The target is thioredoxin from Alistipes.

Target sequence: MKDFDKIIWRDAVTLADFFATWCGPCQAMVPVIDRFQTEMNGRADVYRIDVDDPDMLEIVRRYNISSVPTLVIFRRGEVLWRRSGLIGYRELREAFDTIEQREHAVHH

Starting binder: NLMTYEEILEFAKNAIKGFSSKKELEEFAELAAEQVEDEDLEETKDKLYEEFMKEWEKVLENQ

Structure prediction before any mutation:
């Protein structure tokens, strides 16, 4: 999807949630991701990708998404962090804060 | 965007239907406990895990 490329190439940090509607653990992540989006209050964009959506096939292949759920953090077209499987809010937030700190130090 | 204990349990009933192992339930109980307004994290995790196991056993019996 060309819109997805435009999103991840921005200077803003994007959390991409790769999921499938049949995936129980993906559903379990929803409250964690909703809380993250709310508490970031615009400091990061959250984008959810249904891996069964034909429009997303090229993206799923490009980033080698072989299991769901998979979370990926992007900025300026680069993968800064990824995790497959369940992750709690505290761990997700610590990862984001670490990445945000590093990106500030690079000053791009 | 914290949830009540009862809200988490009700939400979990649907999500658990797609789970495939006890390890996944343990991980879910841990992350779910972080979402509950109660500050006793370990006690909440243990209670959620016991309830998640009960619900998952029902799902397995119906397969």
């Amino acid at each position: 999807m060309k819109d997805f490329d435009k999103i991840i190439w921005r200077d803003a940090v994007t959390l991409a949630d790769f999921f499938a509607t049949w995936c129980g653990p993906c559903q379990a992540m929803v409250p964690v991701i909703d809380r993250f989006q709310t508490e970031m209050n615009g400091r990061a964009d959250v984008y959810r990708i249904d891996v069964d959506d034909p429009d997303m096939l090229e993206i799923v292949r490009r980033y080698n998404i072989s299991s769901v759920p998979t979370l990926v953090i992007f900025r300026r077209g680069e993968v800064l962090w990824r995790r497959s499987g369940l992750i709690g809010y505290r761990e997700l937030r610590e990862a984001f804060d670490t990445i945000e700190q590093r990106e500030h130090a690079v000053h791009h | 965007n914290l949830m009540t204990y009862e809200e988490i349990l009700e939400f979990a009933k649907n999500a658990i239907k797609g789970f495939s192992s006890k390890k996944e339930l343990e991980e879910f109980a841990e992350l779910a406990a972080e979402q509950v307004e109660d500050e006793d994290l370990e006690e909440t995790k243990d209670k959620l895990y016991e309830e998640f196991m009960k619900e998952w056993e029902k799902v397995l019996e119906n397969q």

All structures and binding effects here were computed, and none was measured.

Trial 1 combined E24→V and L31→Y. The binder's E24 had only grazed the target's P25 and L86, while its L31 rested against L86 and I87. Basically, the pair pushed predicted binding far downward. No reliable pose emerged, and the starting design remained the template. Tyrosine may have been too bulky, though either mutation could have been responsible.

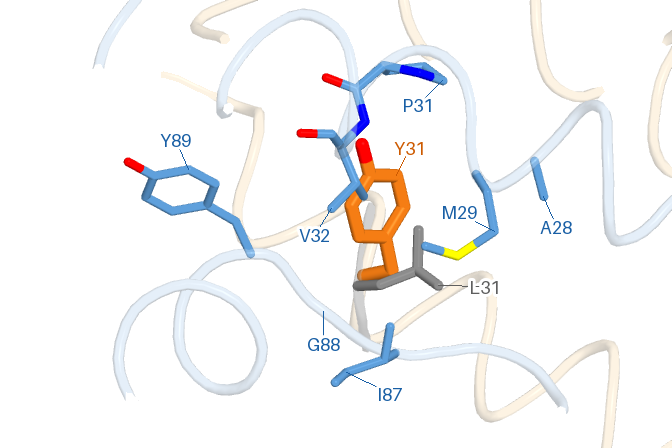
L31→Y overlaid on the earlier pose near target I87 and G88, with the old side chain gray, the new one orange and target residues blue. The close-ups each come from a single predicted structure, whose polar contacts are dashed; the text follows the consensus of the predictions, so the two can differ.

Trial 2 paired G18→L with F19→T. G18 had sat at the fringe of the target's G24 and P25, and F19 lay against both, as well as A28. The mutant was classed as strongly affinity-reducing in the prediction. It could not be placed with confidence, perhaps through crowding at 18, loss of the ring at 19, or both.

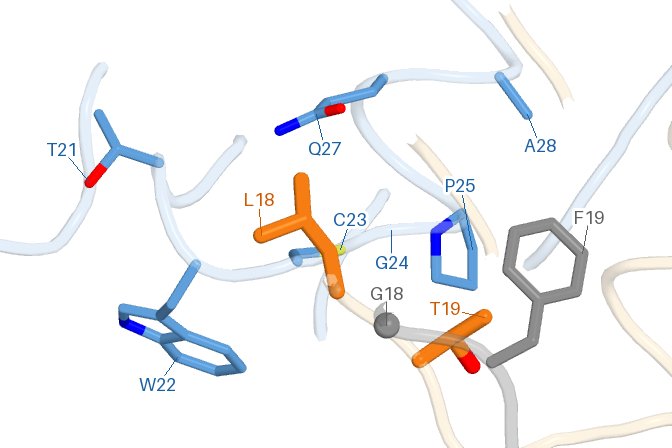
G18→L and F19→T overlaid on the earlier pose near target G24, P25 and A28.

Trial 3 tested G18→F alone, at that same glycine beside the target's G24 and P25. With it applied, binding was expected to weaken sharply. Again there was no dependable pose. Glycine lets backbones approach closely, and a large side chain probably blocked that approach.

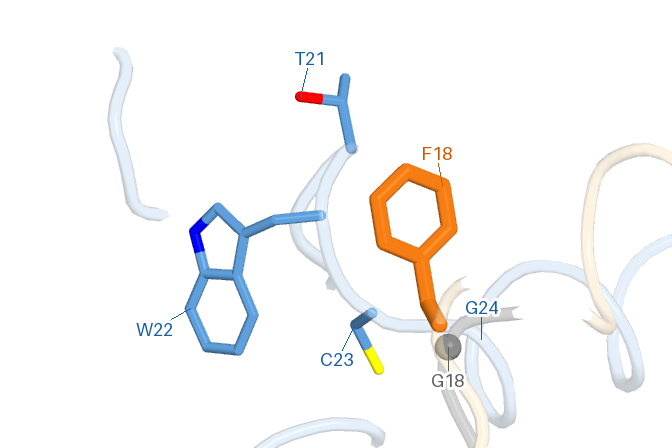
G18→F near target W22, C23 and G24.

Trial 4 examined L31→V, at the leucine touching the target's L86 and I87. Predicted binding was enhanced, and this became the template. Valine met I87 and G88. Elsewhere, the binder's G18 gained a backbone-to-backbone hydrogen bond with target G24, while its F19 lost touch with target A28. The shorter hydrophobic side chain plausibly let the binder settle closer.

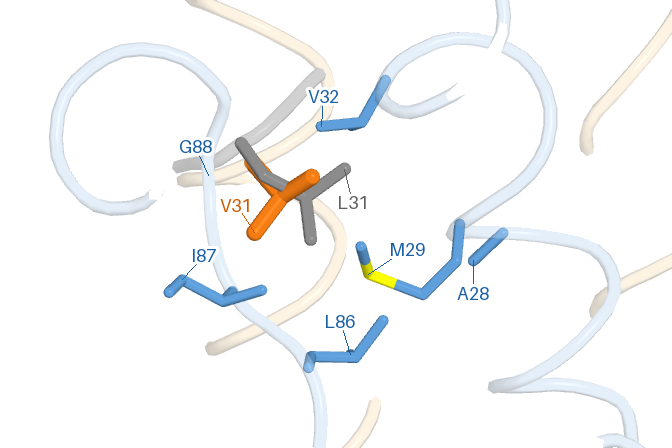
L31→V near target L86, I87 and G88.

Trial 5 brought N14→K and E39→D, at binder positions with no lasting target contact. With both included, the binder was predicted to underperform the template. Neither new residue engaged the target steadily, so the contacts did not explain the drop.

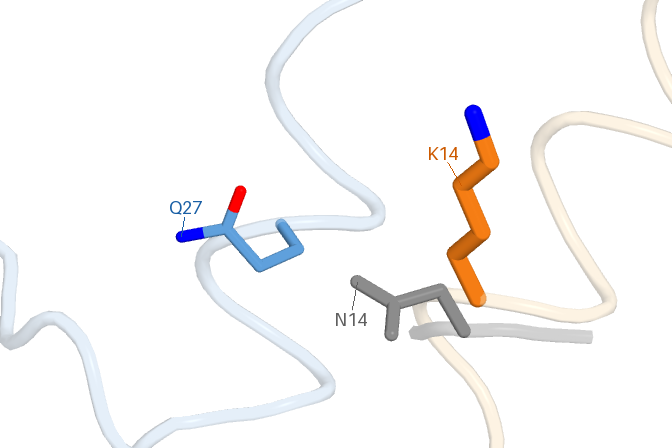
N14→K near target Q27.

Trial 6 joined L25→V and Q35→E. The binder's L25 had no steady contact. Its Q35 lay against the target's P31 and V32 and hydrogen-bonded to R35 and the backbone of P31. Together, the mutations pushed modelled binding upward, and both entered the template. E35 kept the packing and traded those hydrogen bonds for a salt bridge with target R35, while V25 stayed out of contact. Charge pairing was the likely benefit, although neither mutation was tested alone.

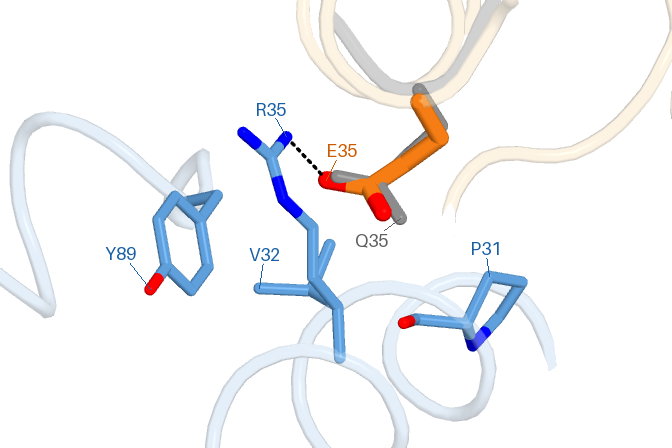
Q35→E near target P31, V32 and R35.

Trial 7 made V59→T in the binder's third helix, where valine had no regular contact with the target. The computed verdict was affinity-reducing. Threonine made no steady contact either, leaving no explanation at the interface.

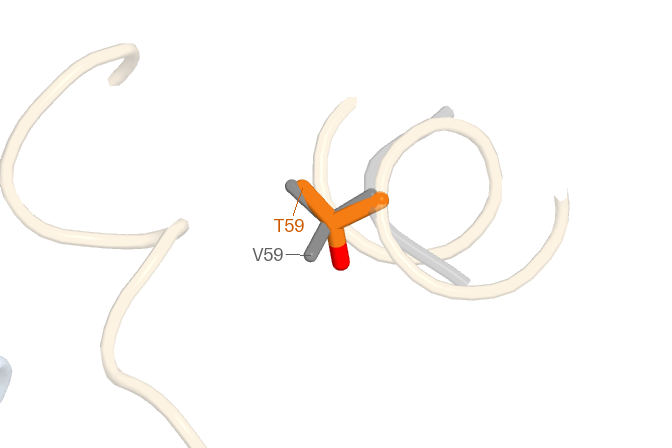
V59→T, with no target residue close enough to draw.

Trial 8 introduced A15→I, where alanine had touched the target's Q27. With this mutation, binding was predicted to strengthen, and it joined the template. Isoleucine reached both Q27 and A28, while the binder's F11 gave up its contact with Q27. The larger side chain probably filled spare room against the target's helix and buried more nonpolar surface.

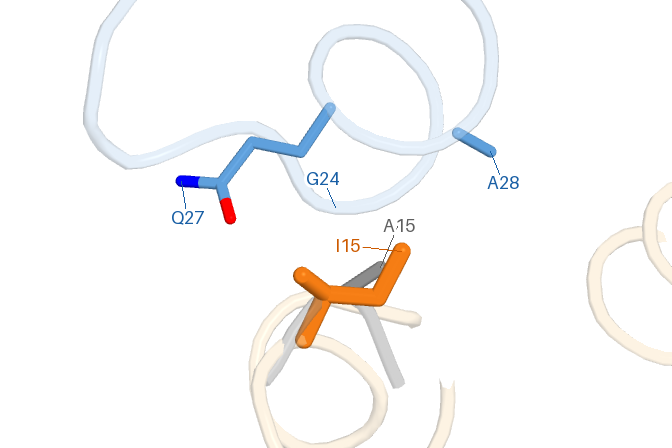
A15→I near target G24, Q27 and A28.

Trial 9 examined F19→S, replacing the ring that covered the target's G24 and P25. Modelled binding was greatly diminished, with no trustworthy pose. Aromatic rings sit well against proline and glycine, and a small polar serine likely could not supply that broad surface.

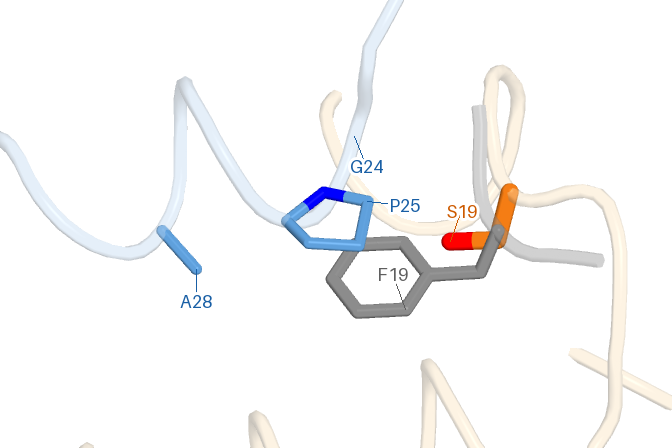
F19→S overlaid on the earlier pose near target G24, P25 and A28.

Trial 10 tried E35→H, at the glutamate that touched the target's P31 and V32 and paired with its R35. Carrying it, the binder was expected to fall far behind the template. Histidine touched the same residues but formed no salt bridge, and the binder's L2 and M3 lost their contacts with target R35 and P31, respectively. This suggested that the negative charge mattered beyond simply filling the space.

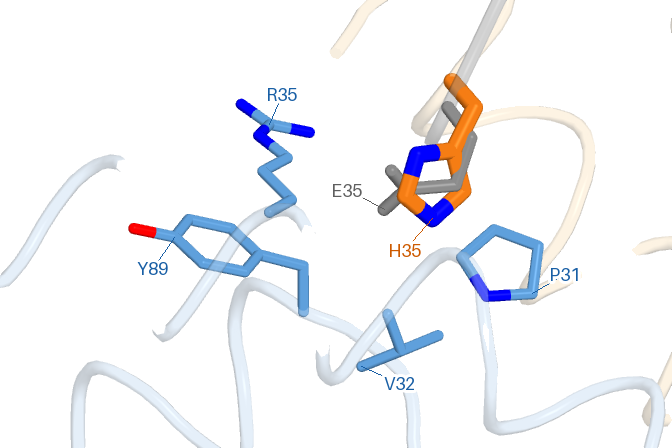
E35→H near target P31, V32 and R35.

Trial 11 made F28→L, where the binder's ring had rested on the target's A28. This drove predicted binding steeply downward. Leucine only brushed A28 and L86. The binder also lost M3's contact with target P31, along with G18's hydrogen bond and F19's contact with target G24. The ring seemed to supply reach that helped keep the wider interface seated.

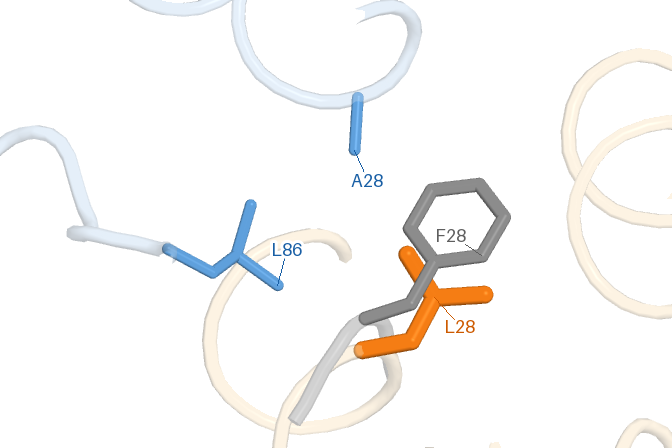
F28→L near target A28 and L86.

Trial 12 combined E24→A and E35→Y. In the template, E24 leaned on the target's P25, and E35 met P31 and V32 while bridging to R35. The prediction classed this mutant as severely affinity-reducing, and gave no credible pose. Losing the charge at 35 fitted the histidine result, but shortening residue 24 may also have contributed.

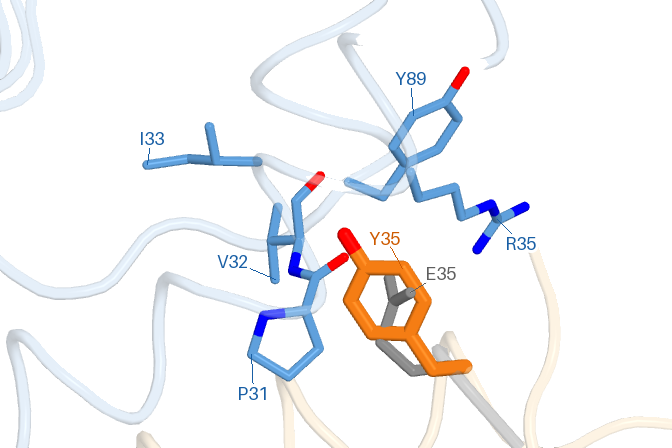
E35→Y overlaid on the earlier pose near target P31, V32 and R35.

Trial 13 returned to the ring over the target's G24 and P25 with F19→K. Once it was applied, binding was expected to weaken drastically. The binder found no convincing placement. Lysine is long but flexible and charged, so like serine and threonine it was probably a poor substitute for a flat nonpolar face.

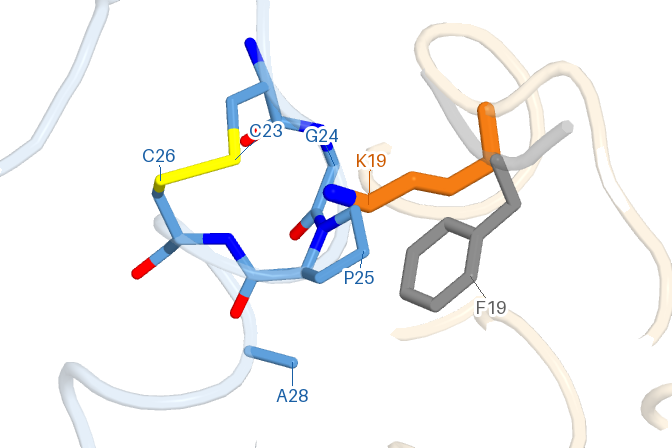
F19→K overlaid on the earlier pose near target G24, P25 and A28.

Trial 14 examined F28→L with E34→D. The binder's F28 had rested on target A28. Its E34 touched target G88 and R90, and hydrogen-bonded to R35 through its own backbone and to the backbones of Y89 and R90. Computed binding was heavily diminished. D34 kept the hydrogen bonds, lost G88 and added a salt bridge with R90, which the binder's L41 now touched too. But L28 again barely reached the target, and M3's contact and G18's hydrogen bond vanished. Since F28→L had done comparable damage alone, the aspartate's own effect remained unclear.

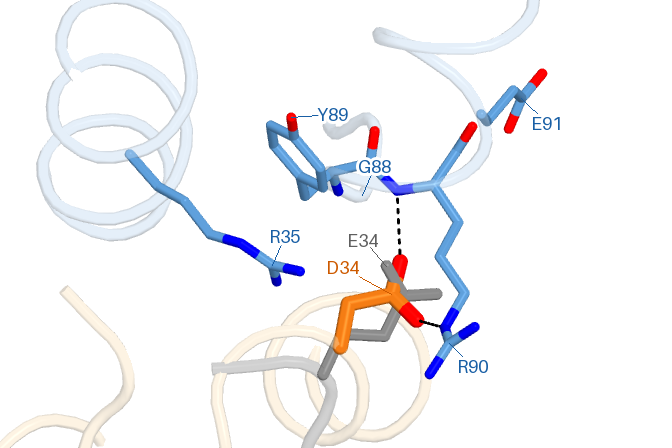
E34→D near target G88, Y89 and R90.

Trial 15 applied E35→R, at the binder's salt bridge to target R35, beside P31 and V32. With it included, the binder was predicted to trail the template badly. No reliable pose formed. Setting one arginine against another likely turned attraction into repulsion, and the extra length may have crowded the site.

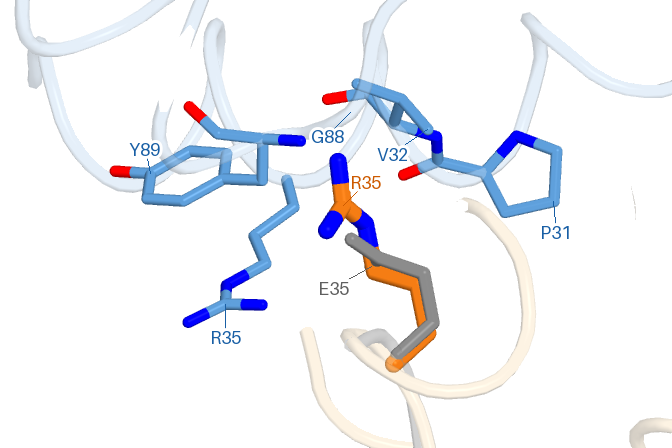
E35→R overlaid on the earlier pose near target P31, V32 and R35.

Trial 16 paired F11→V with E24→S. F11 had spanned the target's A28 and P31, and E24 touched its P25. Basically, the pair sent modelled binding far downward, leaving the pose unresolved. Both mutations shortened a contacting side chain and may have left gaps, but their effects could not be separated.

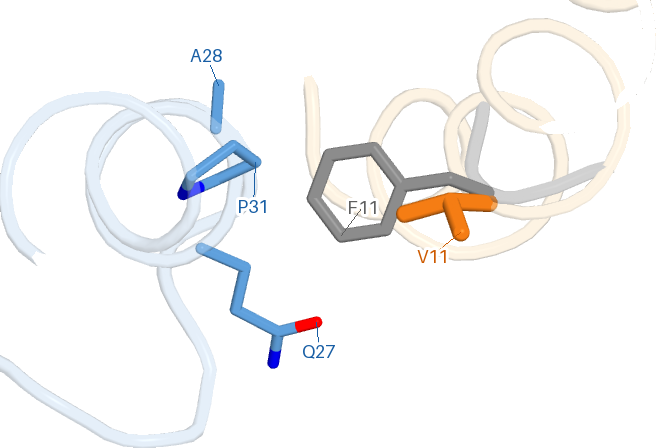
F11→V overlaid on the earlier pose near target Q27, A28 and P31.

The best design was the template from trial 8, carrying A15→I, L25→V, L31→V and Q35→E. It had a confidently modelled interface and was predicted to bind far better than the start.

Final binder: NLMTYEEILEFAKNIIKGFSSKKEVEEFAEVAAEEVEDEDLEETKDKLYEEFMKEWEKVLENQ

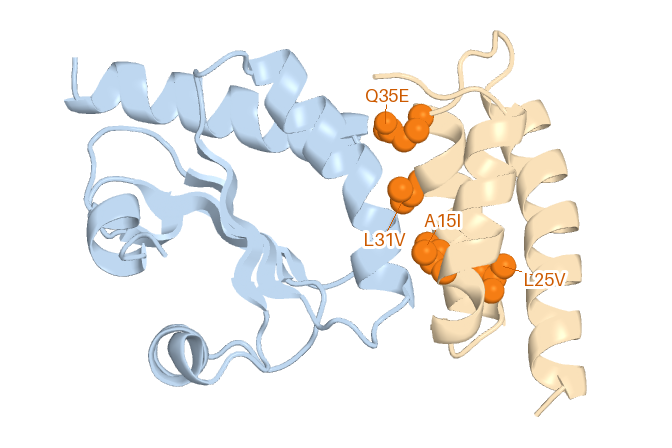
The final complex, with the target pale blue, the binder pale orange and the side chains that differ from the start as orange spheres.

The predictions favored a closely fitted nonpolar cover over the target's helix from G24 to V32. On the binder, that meant phenylalanine at 19 over G24 and P25, phenylalanine at 28 over A28, and isoleucine at 15 against Q27 and A28. Small residues suited other spots: glycine at 18, whose backbone bonded to target G24, and valine at 31 against I87 and G88. The binder's F11 and E24 also looked worth keeping, though they were only ever changed alongside another residue.

Polar contacts completed the favored interface, with glutamate at binder position 35 facing the target's R35, and the binder's E34 bonding to the backbone of Y89 and R90. The predictions argued against bulk at 18, polar replacements at 19, a smaller side chain at 28, and giving up the negative charge at 35. Even positions without steady target contact were not free to change, since mutations there could also lower predicted binding.